Designing a minibinder against GrlR

The surface this binder covers on GrlR, a negative regulator from Enterobacterales, is a patch of beta strands and a neighbouring loop, where nonpolar side chains lie among charged and polar ones.

Target sequence: MKDGIYKLIFNTNVNRNGMLNGILTVRDGRINGGDYVCYYKGKVSGSTAEVKSVPHNKHDTNAFNGHSPVDLELRIEEHGAAYLFKGNVVGDRSNEIHGELHFLSDLA

Starting sequence of the 65-residue binder: SEEEITAVLKKQAEELIEKAKEEGGEVEELKKMIAIMEKAVEQYPDNEELQYALFQLRGELMDAQ

Predicted starting complex, target first:
Amino acid sequence: MKDGIYKLIFNTNVNRNGMLNGILTVRDGRINGGDYVCYYKGKVSGSTAEVKSVPHNKHDTNAFNGHSPVDLELRIEEHGAAYLFKGNVVGDRSNEIHGELHFLSDLA
Amino acid sequence: SEEEITAVLKKQAEELIEKAKEEGGEVEELKKMIAIMEKAVEQYPDNEELQYALFQLRGELMDAQ
Repeated sequence: MKDGIYKLIFNTNVNRNGMLNGILTVRDGRINGGDYVCYYKGKVSGSTAEVKSVPHNKHDTNAFNGHSPVDLELRIEEHGAAYLFKGNVVGDRSNEIHGELHFLSDLA
Repeated sequence: SEEEITAVLKKQAEELIEKAKEEGGEVEELKKMIAIMEKAVEQYPDNEELQYALFQLRGELMDAQ
């Protein structure tokens, strides 16, 4: 996966109210970023990723379970100029996420 | 009109998405609808309904592959 800054758009089957938005960085296969509610950190390995989602805004609920951190297991696929991903909360396969990463910029 | 095109394509996309969830998605059928929807989003880039439908179709394609 190319190093850079990406626009994140995603939805979950628990929270289906439109597309949620965030920012992620990728550096040497390491993912860091966030949105208004959570921050994300993880690692890409080939076509898969492991990402932790951690709430940082106690006045809002996250797209998975409200207020608790979750671990995500994801698969990633190139589609044109974007990366598509889909996966689930580790230990809760019915709690699904899908989304897209769109390249914005090189890293500083 | 944009409103008429949006209504038709949104309905077609929703029907295909529902079918894909119930029976499993057919890759070629999803790809064809995605291509149509991508052209529509290019024509109407600020249309959030078309953008959301495209997003959902791509999610179903990911499941079907």

The binder meets this patch mainly through helix 3, which runs from its Y52 at the target's loop to its M62 and D63 over the strands. All structures and effects described here come from computer prediction, and none from measurement. Each variant is made from the best design so far, called the working design, and compared with it.

1. Problem: What does R58F do in the binder's helix 3? Solution: Predicted binding is about the same, and the working design stays. R58 rests against target L84 and forms a salt bridge with target E100. Phenylalanine cannot keep that bridge, but the variant has no reliable placement to explain the even result.

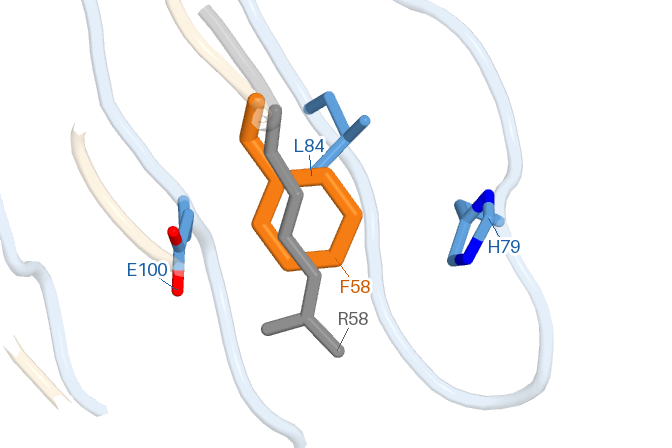
R58F beside target H79, L84 and E100, with the old side chain gray, the new one orange and target residues blue. Each close-up shows one of several predicted models, with close polar atoms joined by dashes; the text goes by what most predictions agree on, which may be fewer bonds.

2. Problem: How does the binder fare with F55W and R58W in helix 3, plus Q65R at its tail? Solution: Predicted binding is weaker. F55 lies against target I9, F10, N11, M19, H98, G99 and E100, while Q65 hydrogen-bonds to target E77. Larger rings may fit poorly, and the R58 salt bridge is removed, but the pose is uncertain and no single substitution can be blamed.

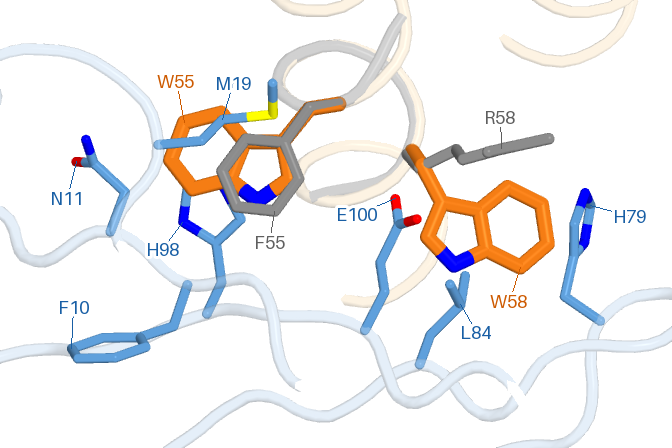
F55W and R58W laid onto the earlier design's pose, near target F10, M19, L84 and E100.

3. Problem: What follows from Y52W in helix 3? Solution: It is predicted to strengthen binding and joins the working design. Tyrosine hydrogen-bonds to the backbone of target R16 and touches G18 and M19. Tryptophan gives up that bond and lies along target N17, G18 and M19, suggesting that a broader ring suits this loop.

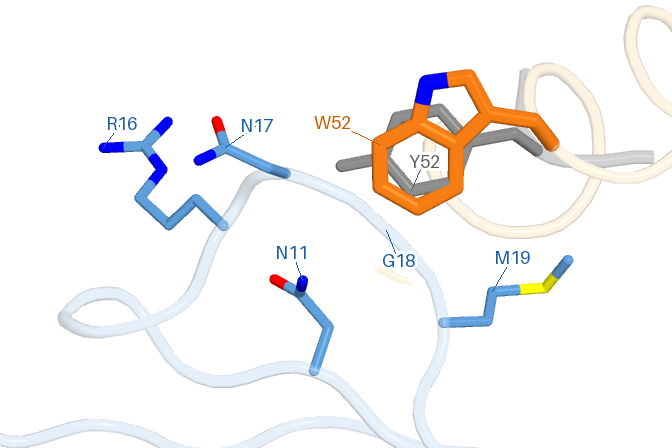
Y52W beside target R16, N17, G18 and M19.

4. Problem: What is the effect of Q51R in helix 3? Solution: The prediction is essentially unchanged, so Q51 stays. Glutamine only grazes target M19, and arginine sits near the similarly positive target K7, apparently finding no useful partner.

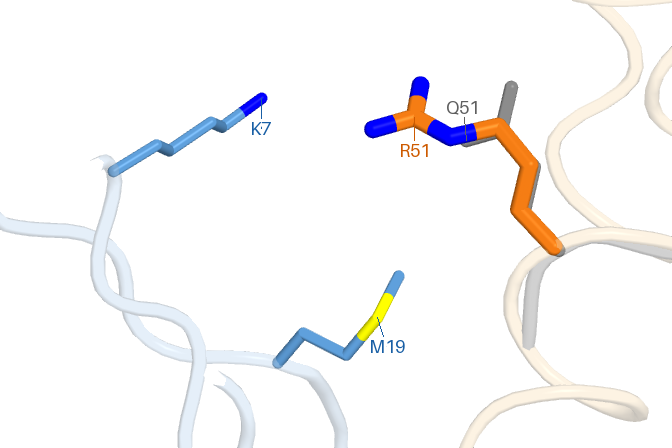
Q51R with target K7 and M19.

5. Problem: How does M62F, late in helix 3, compare? Solution: It is expected to hurt binding. The ring keeps methionine's contacts with target E77, L84, F85 and K86, but touches R75 without the former backbone hydrogen bond. Binder W52 gains contact with target N11, while hydrogen bonds from binder E38 to target H79 and binder Q65 to target E77 disappear. A flexible chain may fit here more easily than a rigid ring.

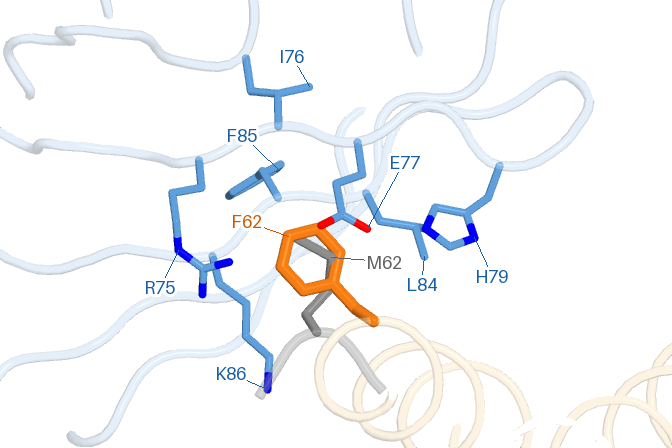
M62F among target R75, E77, L84, F85 and K86.

6. Problem: What does R58F do with W52 now in the binder? Solution: It comes out behind in the prediction. The ring meets target H79, L84 and E100, but this packing seems not to repay the loss of arginine's salt bridge to E100.

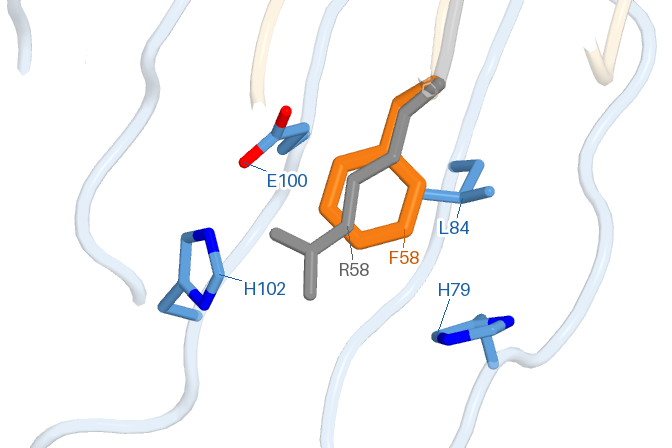
R58F with target H79, L84, E100 and H102.

7. Problem: What happens with R58Q and G59A in helix 3, together with Q65R? Solution: Predicted binding is far weaker. The variant removes the charge that pairs with target E100, adds a methyl near target K86 and H98, and replaces the hydrogen-bond partner of target E77. It cannot be placed reliably, so the cause stays open.

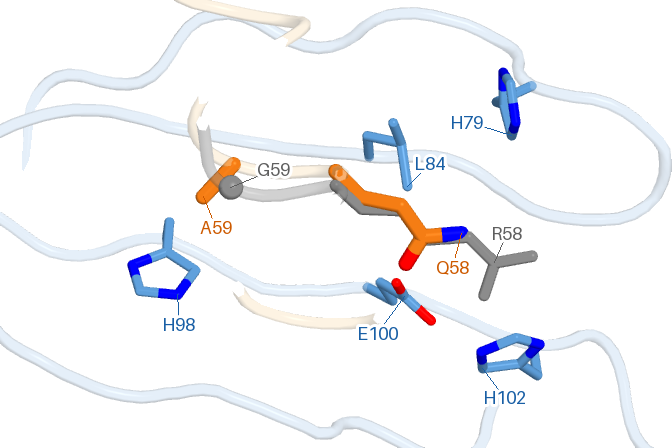
R58Q and G59A near target H79, L84, H98 and E100.

8. Problem: How does F55H, in the middle of helix 3, fare? Solution: It is predicted to weaken binding. Histidine is smaller and more polar than phenylalanine, probably a poorer match for target I9, F10 and M19, although its own contacts are uncertain.

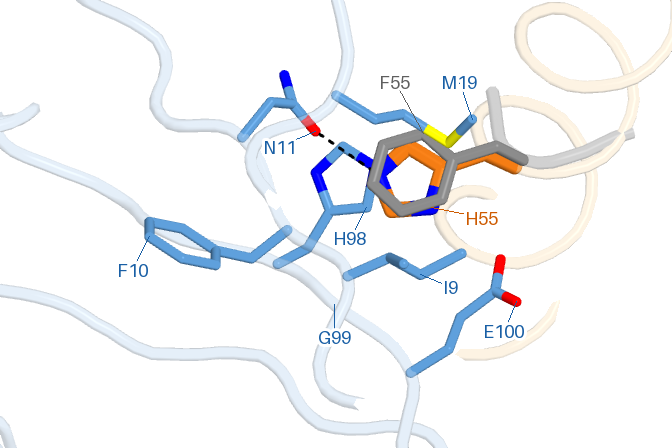
F55H among target I9, F10, N11, M19 and G99.

9. Problem: What comes of G59T in helix 3? Solution: Predicted binding is stronger, and T59 is carried forward. Glycine scarcely reaches target K86 and H98, whereas threonine sits against H98, plausibly filling a gap. Binder L61 gains contact with target H79, and binder D63 a hydrogen bond to target H98. In exchange, binder E38 loses its bond to H79, and binder F55 and D63 lose packing against H98 and K86 respectively, so the benefit may reflect a wider adjustment.

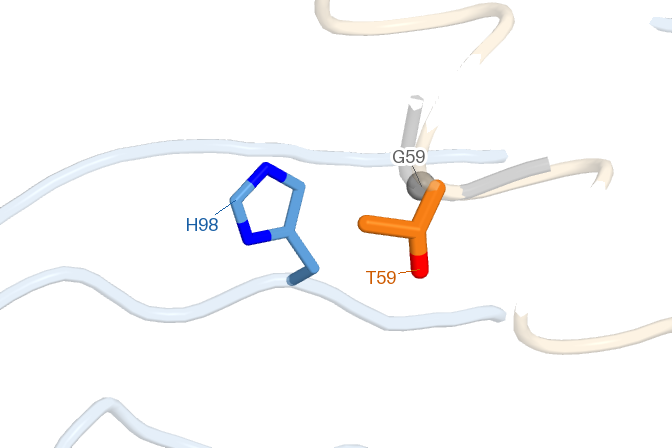
G59T next to target H98.

10. Problem: What do F55R, L61I and D63A do together in helix 3? Solution: The variant falls far behind in the prediction, with no dependable pose. A charge replaces the ring beside target I9 and F10, the side chain against target H79 changes shape, and alanine cannot keep D63's salt bridge to target K86 or hydrogen bond to H98. Any of these could contribute.

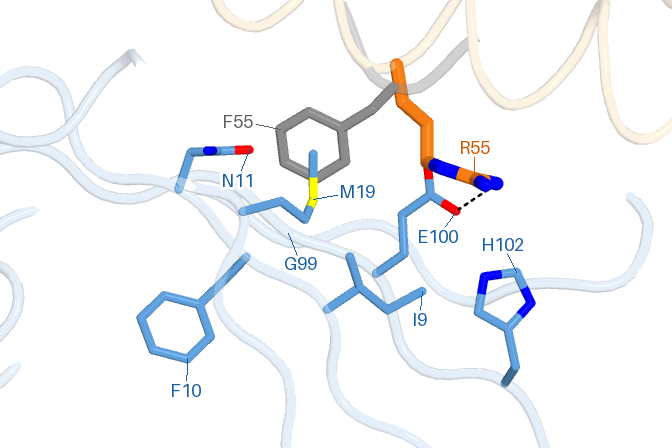
F55R among target I9, F10, M19 and E100.

11. Problem: What does Q51R do with T59 now in the binder? Solution: It is expected to hurt binding greatly. Glutamine's faint contact with target M19 does not explain so large a drop, and the arginine's position is unresolved.

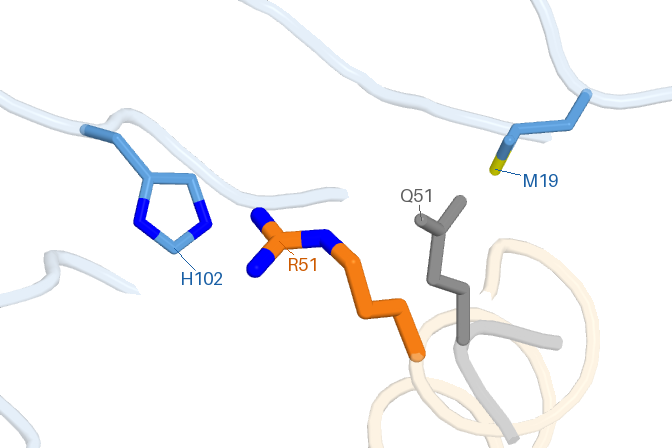
Q51R with target M19 and H102.

12. Problem: How does helix 3 respond to F55N, L61Y and M62V? Solution: Predicted binding is much weaker. Smaller side chains replace F55, over target I9, F10 and M19, and M62, over target L84, F85 and K86, while a larger one replaces L61 by target H79. Lost packing is a reasonable guess, but the pose is unreliable and the effects cannot be separated.

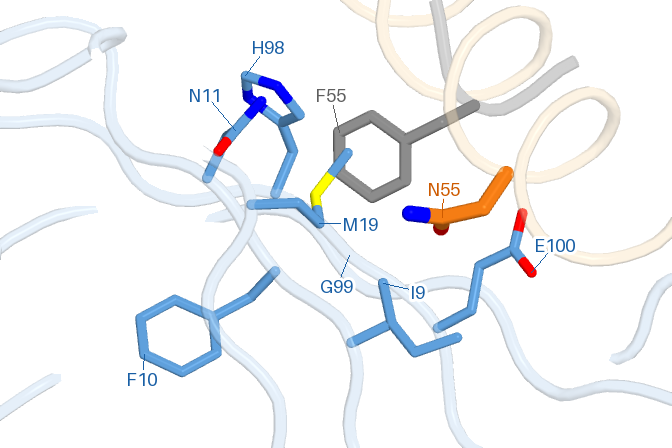
F55N among target I9, F10, N11, M19 and H98.

13. Problem: What does F55W do on its own? Solution: It is predicted to weaken binding sharply, and no trustworthy pose emerges. Taken with the histidine result, this suggests that the site around target I9, F10 and G99 suits the size and nonpolar character of phenylalanine, and that an aromatic ring alone is insufficient.

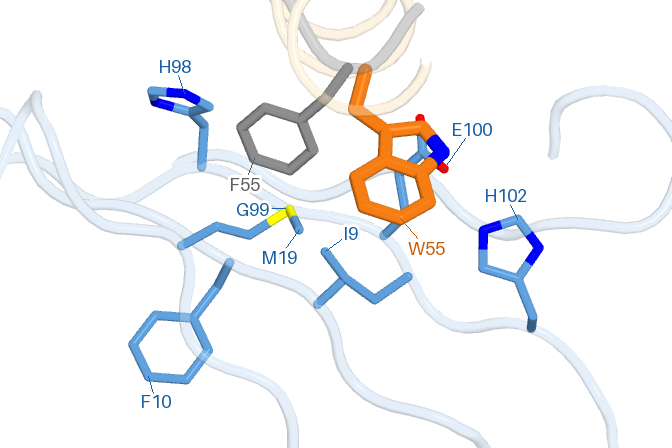
F55W among target I9, F10, M19, G99 and E100.

14. Problem: What results from R58V, T59R and L61T in helix 3? Solution: The prediction puts this variant far behind. The original residues meet target L84 and E100, H98, and H79 respectively, and the new contacts are unknown. The lost salt bridge, crowding at H98 or the lower helix preference of valine and threonine could each play a part.

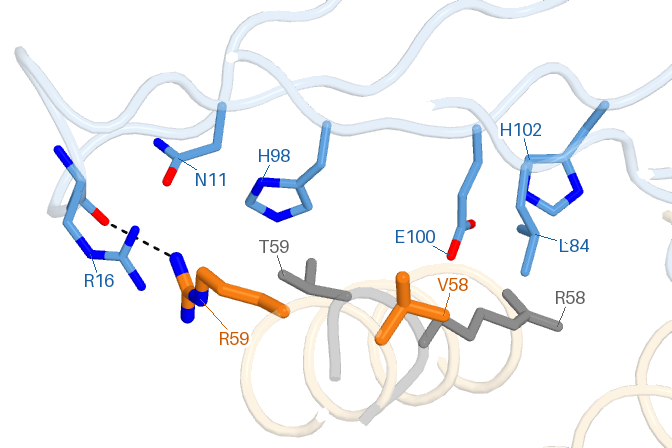
R58V and T59R with target N11, R16, L84, H98 and E100.

15. Problem: How do Q51R and R58F in helix 3 combine with Q65L at the tail? Solution: They come out ahead in the prediction, and all enter the working design. R51 lies against target M19 and takes over the salt bridge to E100, F58 covers target H79, L84 and E100, and L65 trades a hydrogen bond for packing against target E77. Binder E38 regains its bond to target H79 as binder L61 loses contact there, and binder W52 reaches target R16. Neither Q51R nor R58F helps alone in earlier designs, so they may complement each other, although Q65L's share is unknown.

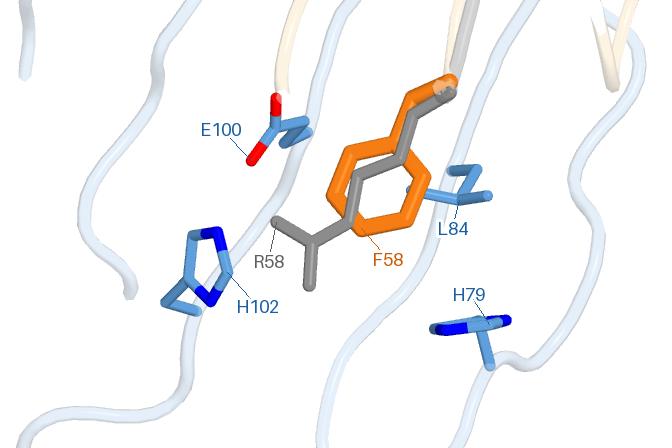
R58F beside target H79, L84, E100 and H102.

16. Problem: What is the effect of E38Q in helix 2? Solution: Predicted binding is far weaker. Glutamate hydrogen-bonds to target H79, which glutamine only brushes. Binder I34 gains contact with H79, and binder W52 loses target R16. The carboxylate may be the better partner for histidine in this arrangement, though the G59T variant does well without that bond.

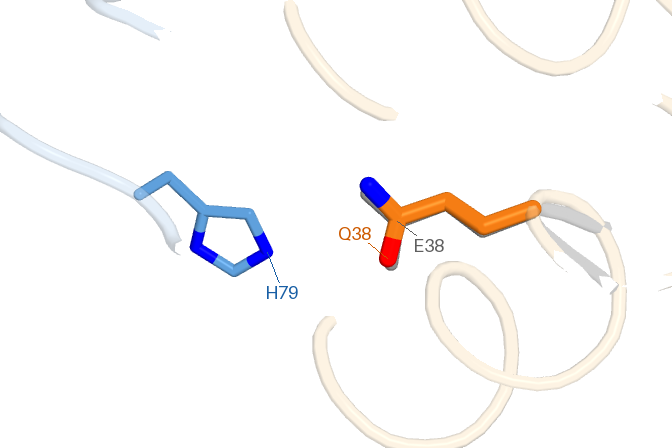
E38Q next to target H79.

17. Problem: What does L65F do at the binder's tail? Solution: It is expected to hurt binding greatly. Both side chains rest against target E77, so the local contacts do not explain the result. Binder W52 again loses target R16, which may signal a shift of the whole binder.

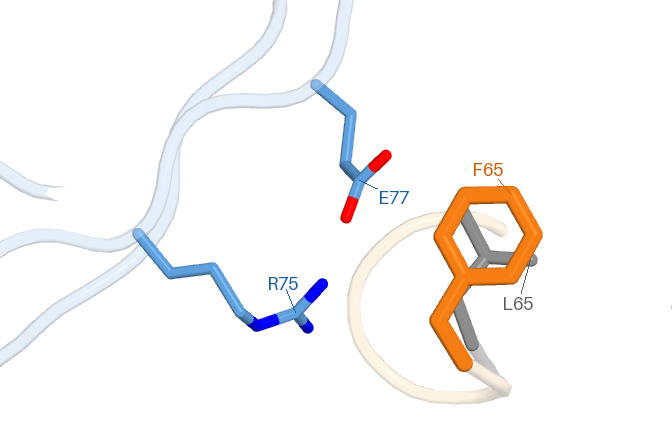
L65F with target R75 and E77.

The best design is variant 15, which carries Q51R, Y52W, R58F, G59T and Q65L. Its predicted binding is far stronger than the starting design's, and its interface is modelled with confidence.

Final sequence: SEEEITAVLKKQAEELIEKAKEEGGEVEELKKMIAIMEKAVEQYPDNEELRWALFQLFTELMDAL

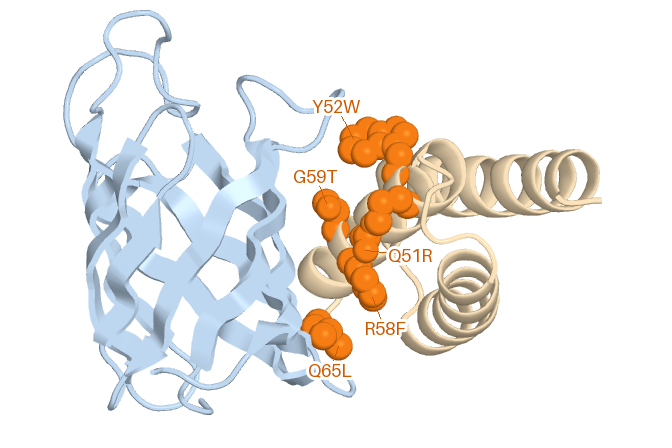
The whole final complex, with the target pale blue, the binder pale orange and side chains that differ from the start as orange spheres.

Against GrlR, the predictions favor a helix with closely fitted side chains: phenylalanine at 55 over target I9, F10 and M19, tryptophan at 52 along the loop from R16 to M19, threonine at 59 against H98, and flexible methionine at 62 over L84, F85 and K86. Around these, they favor glutamate at 38 for target H79 and an arginine that reaches target E100. The best design supplies that arginine from 51, together with phenylalanine at 58 and leucine at 65. It also keeps D63 paired with target K86 and H98, although that residue is never tested alone.

The predictions argue against larger or more polar replacements at 55, phenylalanine at 62 or 65, and glutamine at 38. Removing R58 without another partner for target E100 never helps in these predictions, and neither does adding R51 while R58 remains, so those positions are best considered together.